Changing a nanobody at the helical face of a YCII-related protein

The target is a YCII-related domain-containing protein from Lentilactobacillus farraginis, or possibly one domain of it. The site is mostly helical and mixes aromatic and aliphatic side chains with amides and charges. All structures and binding effects described here are computed, and none has been measured.

Target sequence: MFFFSLTYKKPISEVEKFLDKHNQYLDSFYQSGHFIFSGRKEPRIGGVILCKANSLKEAENIYHNDPFYKNKIADYNVIEFTPTKANALFKKII

Starting nanobody: EVQLVESGGGVVQPGGSLRLSCVASRIIVSENIFAWYRQTPGNQRDWLATILEEPGAVYADSVKGRFTVSRDNAKNTVYLQMNSLRPEDTALYYCRDISDGYWGQGTLVTVSS

A model of the two together, with the target as the first chain:
């Protein structure tokens, strides 16, 4: 499992120009089953994405295709982890 | 402007095979993630498969084992190999670039006796 922590490198006005493309990117990976959930950081300095991928190389391929990454809107910090406990609703996903 | 052109659709008998092509321009197939979808009249587009960097591909349960995605980087083309076709596979098939959300025009596949 991979946790993506995004940090914006551009003003919010620039972020918003790519937000629709970013959301369509997220939807595609929800459909493929790679993304479990995502959300905006509080305060609005970036976002987070929980990604299920088979390797770090696959996870990197996935986030390198984010319009936010490609257009230098956000940097990614990636944490690989193994889930050891989960709520019953999430156990069949993780 | 990015363009995606699907081709290879046609009429085929149940159990038959087709290979669809998606030729991309102004986007590099080897550097982007692509997906295949299909749509029947009055319905939303259904996701079928996503092709990642080699060797990554993921399939919807409805097509797993029958459909295979691949690419030819020299031809800047993504493929969908469709085997063991069924009447319910009749649809308009689309290629999509995931990063920028571009759609092709679609290619029609009809599976009929």
């Amino acid at each position: 499992m991979f946790f993506f922590s995004l940090t914006y490198k551009k003003p919010i006005s620039e972020v918003e120009k790519f937000l629709d493309k970013h959301n369509q990117y997220l939807d595609s990976f929800y459909q493929s089953g790679h993304f479990i959930f995502s959300g905006r950081k509080e305060p609005r300095i970036g976002g987070v994405i929980l990604c299920k991928a088979n390797s770090l190389k696959e996870a990197e391929n996935i986030y390198h295709n984010d319009p936010f990454y490609k257009n230098k809107i956000a940097d990614y910090n990636v944490i690989e982890f193994t889930p050891t406990k989960a709520n019953a609703l999430f156990k069949k996903i993780i | 402007e990015v363009q995606l052109v699907e081709s290879g659709g046609g009429v085929v008998q149940p159990g038959g095979s087709l290979r669809l092509s998606c030729v991309a321009s102004r986007i590099i197939v080897s550097e982007n993630i692509f997906a295949w979808y299909r749509q029947t009249p009055g319905n939303q587009r259904d996701w079928l498969a996503t092709i990642l960097e080699e060797p990554g591909a993921v399939y919807a349960d409805s097509v797993k084992g029958r459909f295979t995605v691949s690419r030819d980087n020299a031809k800047n083309t993504v493929y969908l190999q469709m085997n063991s076709l069924r009447p319910e596979d009749t649809a308009l098939y689309y290629c999509r670039d995931i990063s920028d959300g571009y759609w092709g025009q679609g290619t029609l596949v009809t599976v009929s006796s």

Numbering runs sequentially along each chain, without an antibody scheme. In the starting model, the nanobody's framework meets target Gln31 and Ser32, while its three CDR loops gather around target Phe29, Asn65 and their neighbours. Every change is made in the nanobody, on the best design so far, which I call the current lead.

1. The p.Ser99Asp mutant's predicted grip on the target is looser than before, so it is set aside. Ser99, in CDR3, hydrogen-bonds to target Lys70 and to Asn65, including its backbone. Aspartate might pair with the lysine, but it cannot donate a hydrogen bond as the hydroxyl can, which may matter in this arrangement. The mutant has no reliable modelled pose.

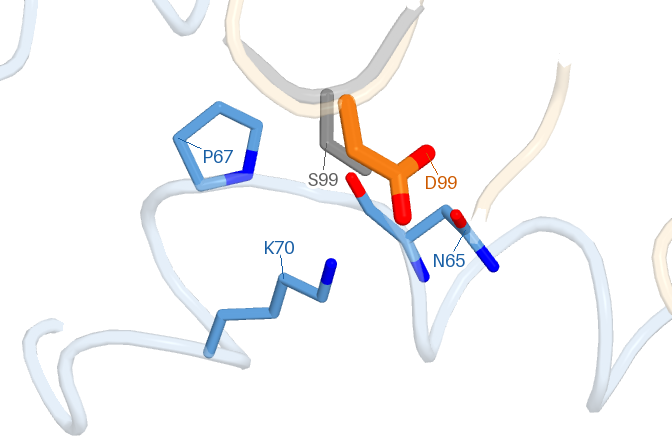
The p.Ser99Asp change overlaid on the earlier pose near target Asn65, Pro67 and Lys70, with the old side chain gray, the new one orange and target residues blue. In every panel, a dashed line is a polar contact in that particular model; the text follows the consensus of the predictions, so the two can differ.

2. If p.Val58Phe is engineered in, the target is predicted to find an essentially unchanged partner, and the lead stays. Val58 in CDR2 rests against target His34, and the ring reaches Glu58 as well. However, binder Leu52 leaves that glutamate and Ser99 loses its bonds to Lys70 and the Asn65 backbone, so gains and losses may cancel.

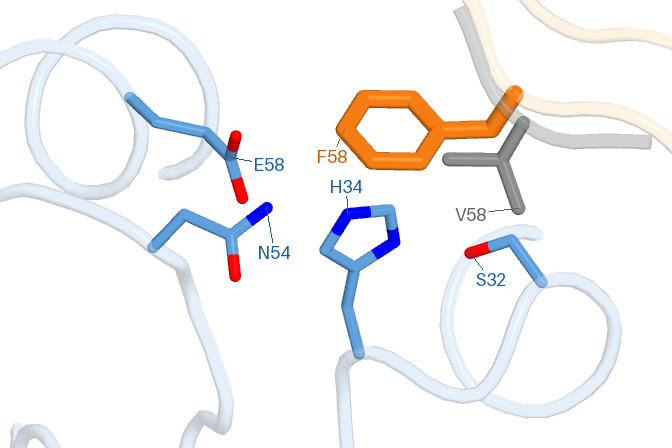
The p.Val58Phe change beside target Ser32, His34 and Glu58.

3. Swapped into the current lead, p.Ser99Asn impairs predicted binding and is dropped. No dependable pose emerges. Asparagine can donate hydrogen bonds, so I suspect that serine's small size also matters where it fits against target Asn65 and Lys70 in this pose.

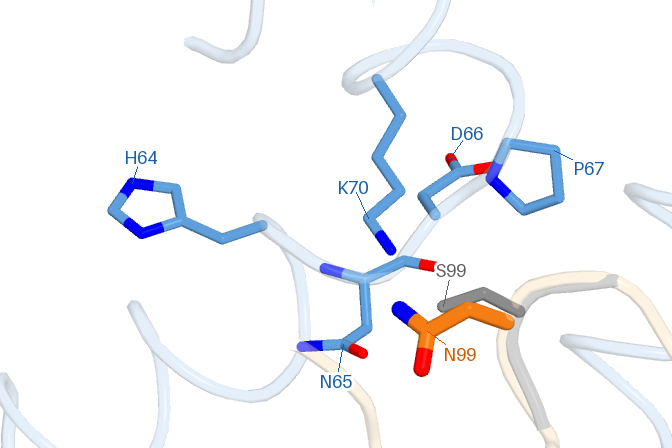
The p.Ser99Asn change overlaid on the earlier pose near target Asn65, Pro67 and Lys70.

4. With p.Leu52Phe introduced, predicted affinity falls, and leucine stays. This CDR2 residue lies against target Phe29 and Glu58. A rigid ring may be too bulky there, though the mutant's placement is too uncertain to show a clash.

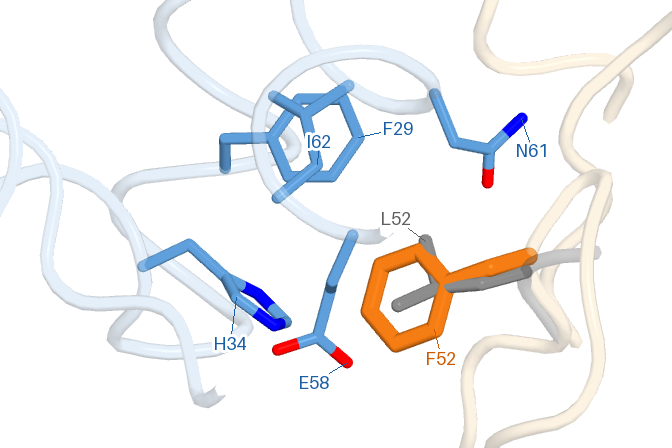
The p.Leu52Phe change overlaid on the earlier pose near target Phe29, Glu58 and Ile62.

5. The p.Leu52Tyr mutant's computed grip is looser than the lead's, and it is discarded. A hydroxyl could in principle bond to target Glu58, but again no convincing pose forms. Both rings therefore suggest that the space beside target Phe29 suits a smaller, branched side chain.

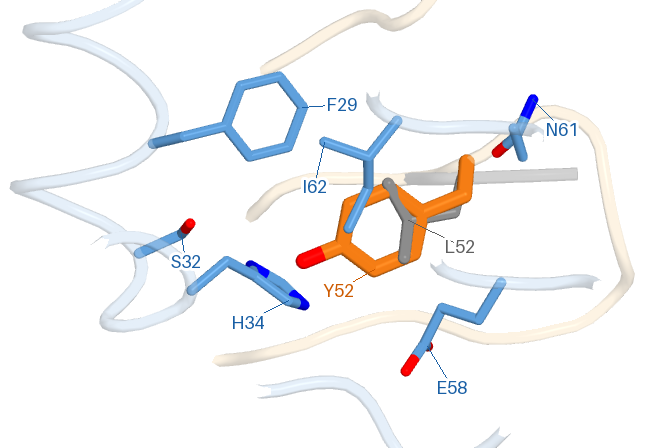
The p.Leu52Tyr change overlaid on the earlier pose near target Phe29, His34 and Glu58.

6. Given p.Ile98Arg, the nanobody is expected to be a looser partner, so the lead stands. Ile98 in CDR3 nestles against target Tyr25, Ser28 and Phe29. A long, charged side chain probably suits this largely aromatic patch poorly, and the mutant cannot be placed with confidence.

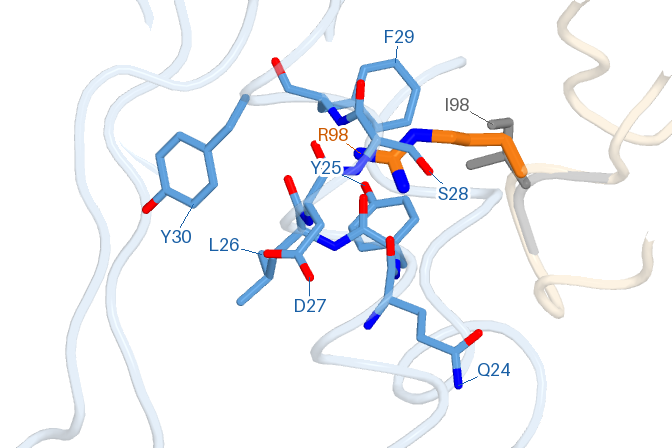
The p.Ile98Arg change overlaid on the earlier pose near target Tyr25, Ser28 and Phe29.

7. Swapped in together, p.Ile33Leu + p.Val58Phe + p.Ser99Asp boost predicted binding, and this mutant becomes the current lead. The pose shifts. In CDR1, Leu33 keeps isoleucine's packing on target Phe29 and Asn65 but gives up Asn61 and a backbone bond to Asn65. Phe58 now spreads over target Phe29, His34, Glu58 and Ile62, while Asp99 replaces serine's hydrogen bonds with a salt bridge to Lys70.

Elsewhere in the binder, Leu52 moves from target Phe29 and Glu58 to Asn61 and Asn65, the Glu53 backbone bonds to Asn65, and Asn32 releases Lys70. Alone, Asp99 was unfavorable and Phe58 neutral, so the shift may be what accommodates them. Leu33 was not tested alone, and the credit belongs to the combination.

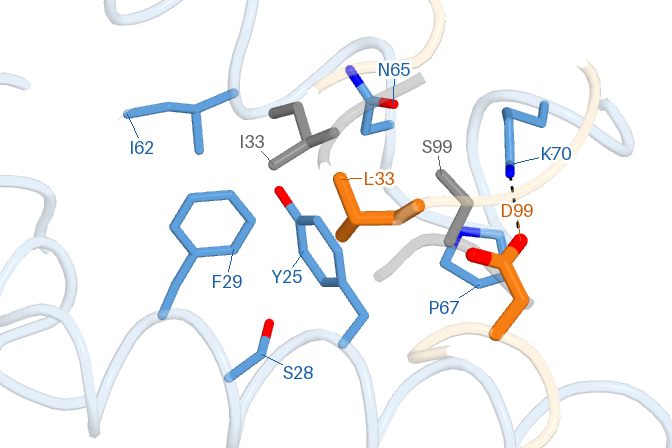
The p.Ile33Leu and p.Ser99Asp changes near target Phe29, Asn65 and Lys70.

8. With p.Ile98Ser introduced, predicted affinity falls sharply, and the change is rejected. In the shifted pose, Ile98 packs against target Ser28; with serine, no trustworthy pose remains. Taken with the arginine result, this suggests a need for nonpolar bulk here.

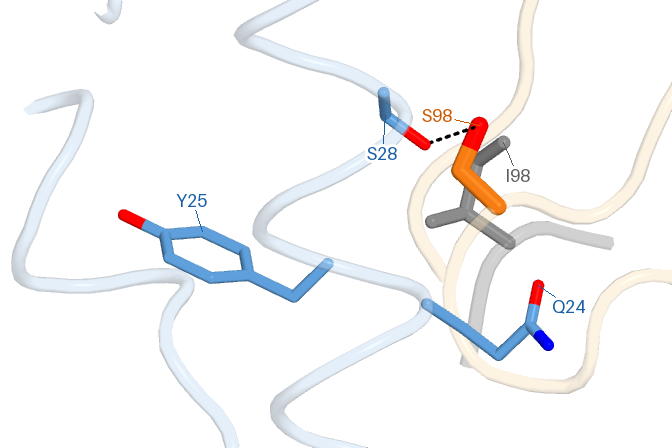
The p.Ile98Ser change near target Gln24, Tyr25 and Ser28.

9. The p.Leu52Phe + p.Pro55Thr + p.Asp100Leu mutant's predicted grip is far looser, and none of these changes is kept. In the lead, Leu52 lies on target Asn61 and Asn65, Pro55 in CDR2 grazes Asn61, and Asp100 in CDR3 forms a salt bridge with Lys21. The mutant has no settled pose. Added bulk, a more flexible loop and the lost charge could each contribute, but they cannot be separated.

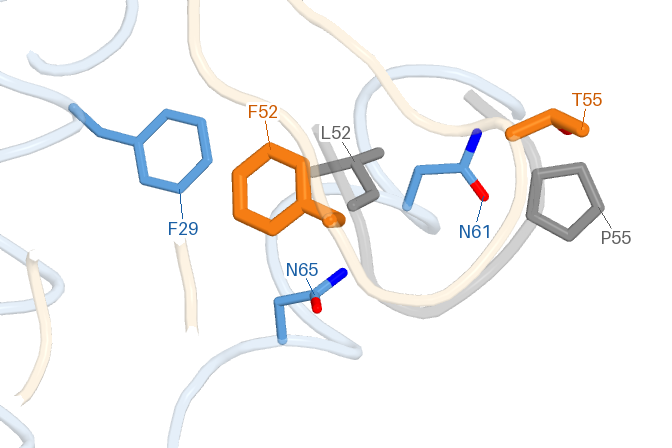
The p.Leu52Phe and p.Pro55Thr changes near target Phe29, Asn61 and Asn65.

10. If p.Glu53Val is built in, the target is predicted to find a tighter partner, and this becomes the current lead. The CDR2 glutamate had packed on target Lys70 and formed a salt bridge with it. Valine gives that up, keeps the backbone bond to target Asn65 and packs against that residue. Since binder Asp99 already pairs with Lys70, a second acid may have been worth less than a compact neighbour for Asn65.

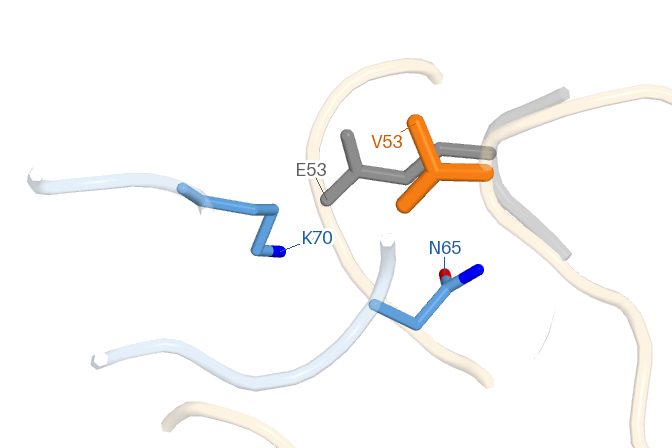
The p.Glu53Val change beside target Asn65 and Lys70.

11. Placed in the current lead, p.Gly101Leu severely impairs predicted binding, so glycine stays. This CDR3 residue only brushes target Gln24, whereas leucine packs against it. Binder Leu52 gains target Phe29 as Leu33 loses it, and binder Glu54 picks up target His64. These contacts do not explain so large a loss; perhaps the loop needs glycine's backbone freedom.

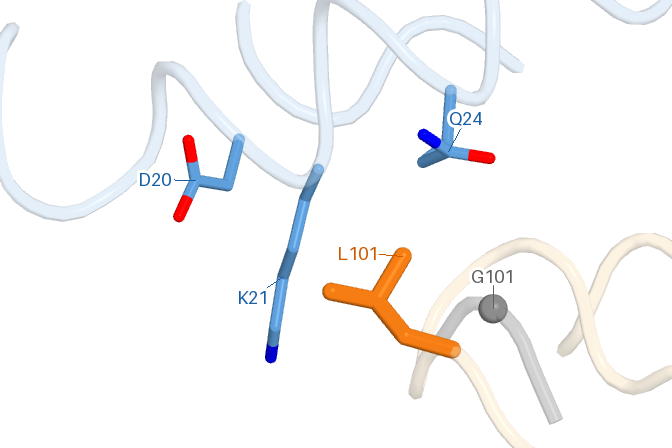
The p.Gly101Leu change near target Asp20, Lys21 and Gln24.

12. With p.Glu31Asp + p.Leu52Met + p.Asp99Met introduced, computed affinity drops steeply, and the lead is unchanged. Residue 31 in CDR1 keeps its backbone bond to target Lys70. Met52 retains target Asn61 but exchanges Asn65 for Phe29 and Ile62, while binder Leu33 loses Phe29. Met99 packs on target Tyr25 and Pro67 at the expense of the Lys70 salt bridge. That lost pairing is a plausible cause, though it is not isolated.

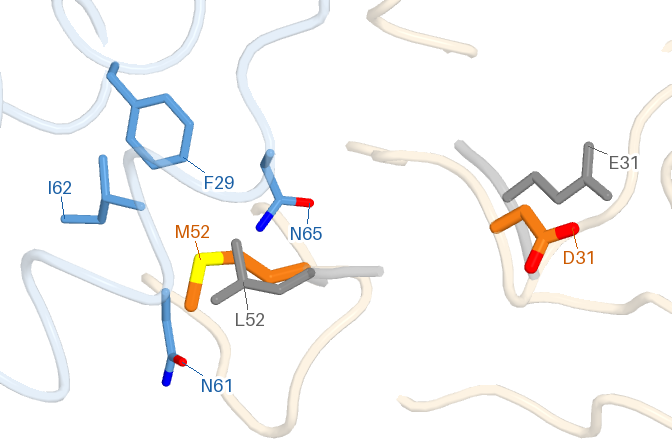
The p.Leu52Met and p.Glu31Asp changes, with target Phe29, Asn61, Ile62 and Asn65.

13. The p.Arg96Val mutant's predicted grip is about the same as before, and it is not adopted. Arg96 in CDR3 hydrogen-bonds to target Gln24, whereas valine makes no lasting contact. Binder Tyr37 also loses target Gln31, but the Asp99 backbone picks up Gln24, which may compensate.

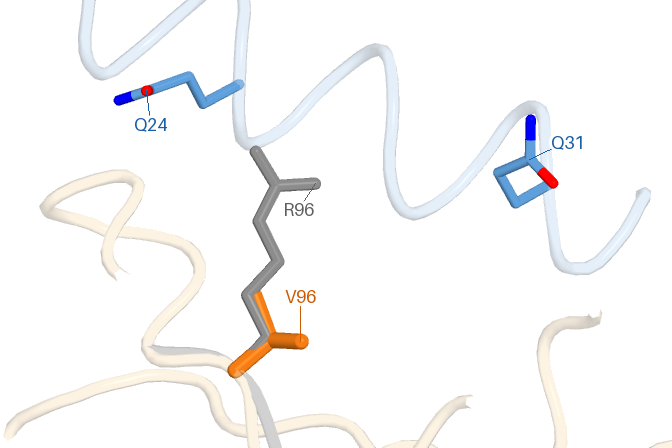
The p.Arg96Val change with target Gln24 and Gln31.

14. Carrying p.Leu33Tyr + p.Leu52Asp + p.Ile98Met, the nanobody is expected to be a much looser partner, and the set is dropped. In the lead, Leu33 touches target Phe29 and Asn65, Leu52 touches Asn61 and Asn65, and Ile98 touches Gln24 and Ser28. Replacing these branched hydrophobes with a ring, a charge and a flexible chain leaves no credible pose, and no single change can be blamed.

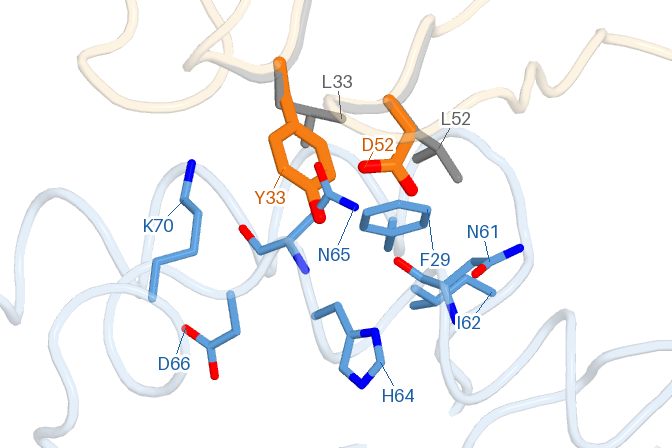
The p.Leu33Tyr and p.Leu52Asp changes overlaid on the earlier pose near target Phe29, Asn61 and Asn65.

15. Swapped into the current lead, p.Glu54Gly boosts predicted binding and is carried forward. Neither residue at this CDR2 position makes a persistent target contact, and binder Leu33 and Val53 actually stop packing on target Asn65. The contacts do not account for the gain, though an easier turn or the removal of an unpaired charge might.

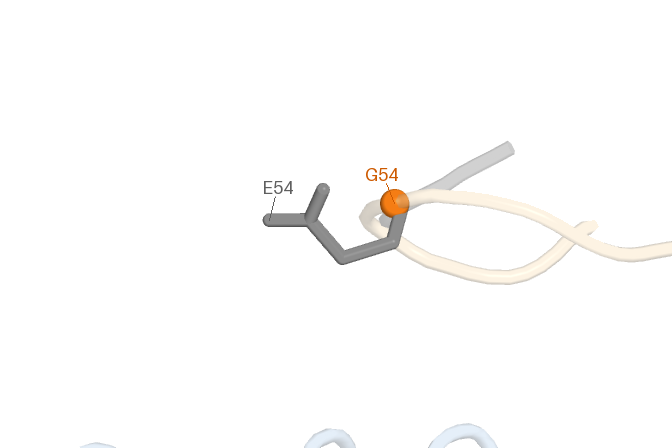
The p.Glu54Gly change, with no target residue close enough to be drawn.

16. With p.Phe58Trp introduced, predicted affinity falls a long way, so phenylalanine stays. Tryptophan covers the same target residues, Phe29, His34, Glu58 and Ile62, and adds hydrogen bonds to His34 and Glu58. The contacts alone would suggest a gain, so I can only guess that the larger ring strains the fit.

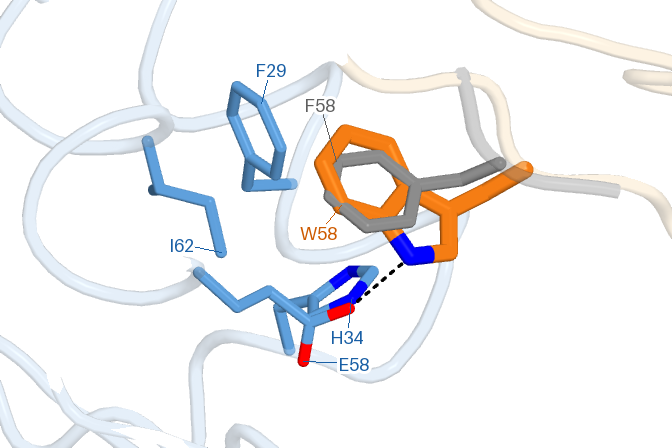
The p.Phe58Trp change among target Phe29, His34, Glu58 and Ile62.

The best design overall is mutant 15, which carries p.Ile33Leu + p.Glu53Val + p.Glu54Gly + p.Val58Phe + p.Ser99Asp. It is predicted to bind far better than the start, and its interface is modelled with confidence.

Final nanobody: EVQLVESGGGVVQPGGSLRLSCVASRIIVSENLFAWYRQTPGNQRDWLATILVGPGAFYADSVKGRFTVSRDNAKNTVYLQMNSLRPEDTALYYCRDIDDGYWGQGTLVTVSS

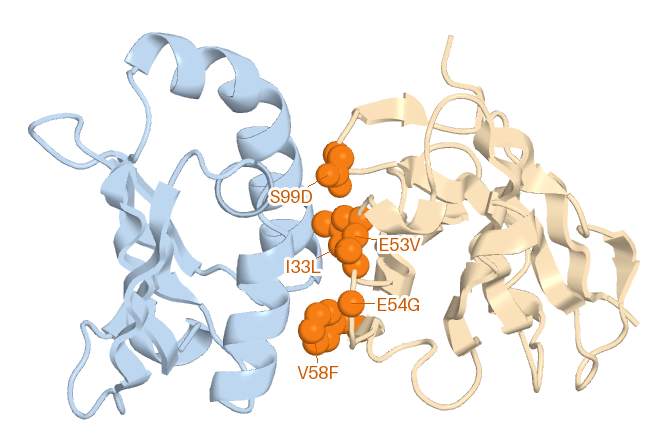
The whole final complex, with the target pale blue, the binder pale orange and the side chains that differ from the start as orange spheres.

For this target, the predictions favor moderately sized hydrophobic side chains at the centre of the interface. Binder Phe58 covers target Phe29, His34, Glu58 and Ile62, Leu52 lies on Phe29, Asn61 and Asn65, and Ile98 rests on Ser28. Framework Tyr37 and Trp47, never varied, hold target Gln31, with Trp47 also reaching Ser32.

Around this centre, the favored design pairs acids with the target's lysines: Asp99 with Lys70 and Asp100 with Lys21. Asp99 is favored only in the shifted pose, alongside Leu33 and Phe58. The backbones of binder Glu31, Val53 and Gly101 bond to target Lys70, Asn65 and Gln24, respectively, while the Arg96 side chain appears replaceable. Valine at 53 and glycine at 54 are both preferred to glutamate.

The predictions argue against aromatic rings at binder position 52, tryptophan at 58, arginine or serine at 98, and leucine at 101. They also caution against choosing a side chain for its added contacts alone, since these can accompany much weaker predicted binding.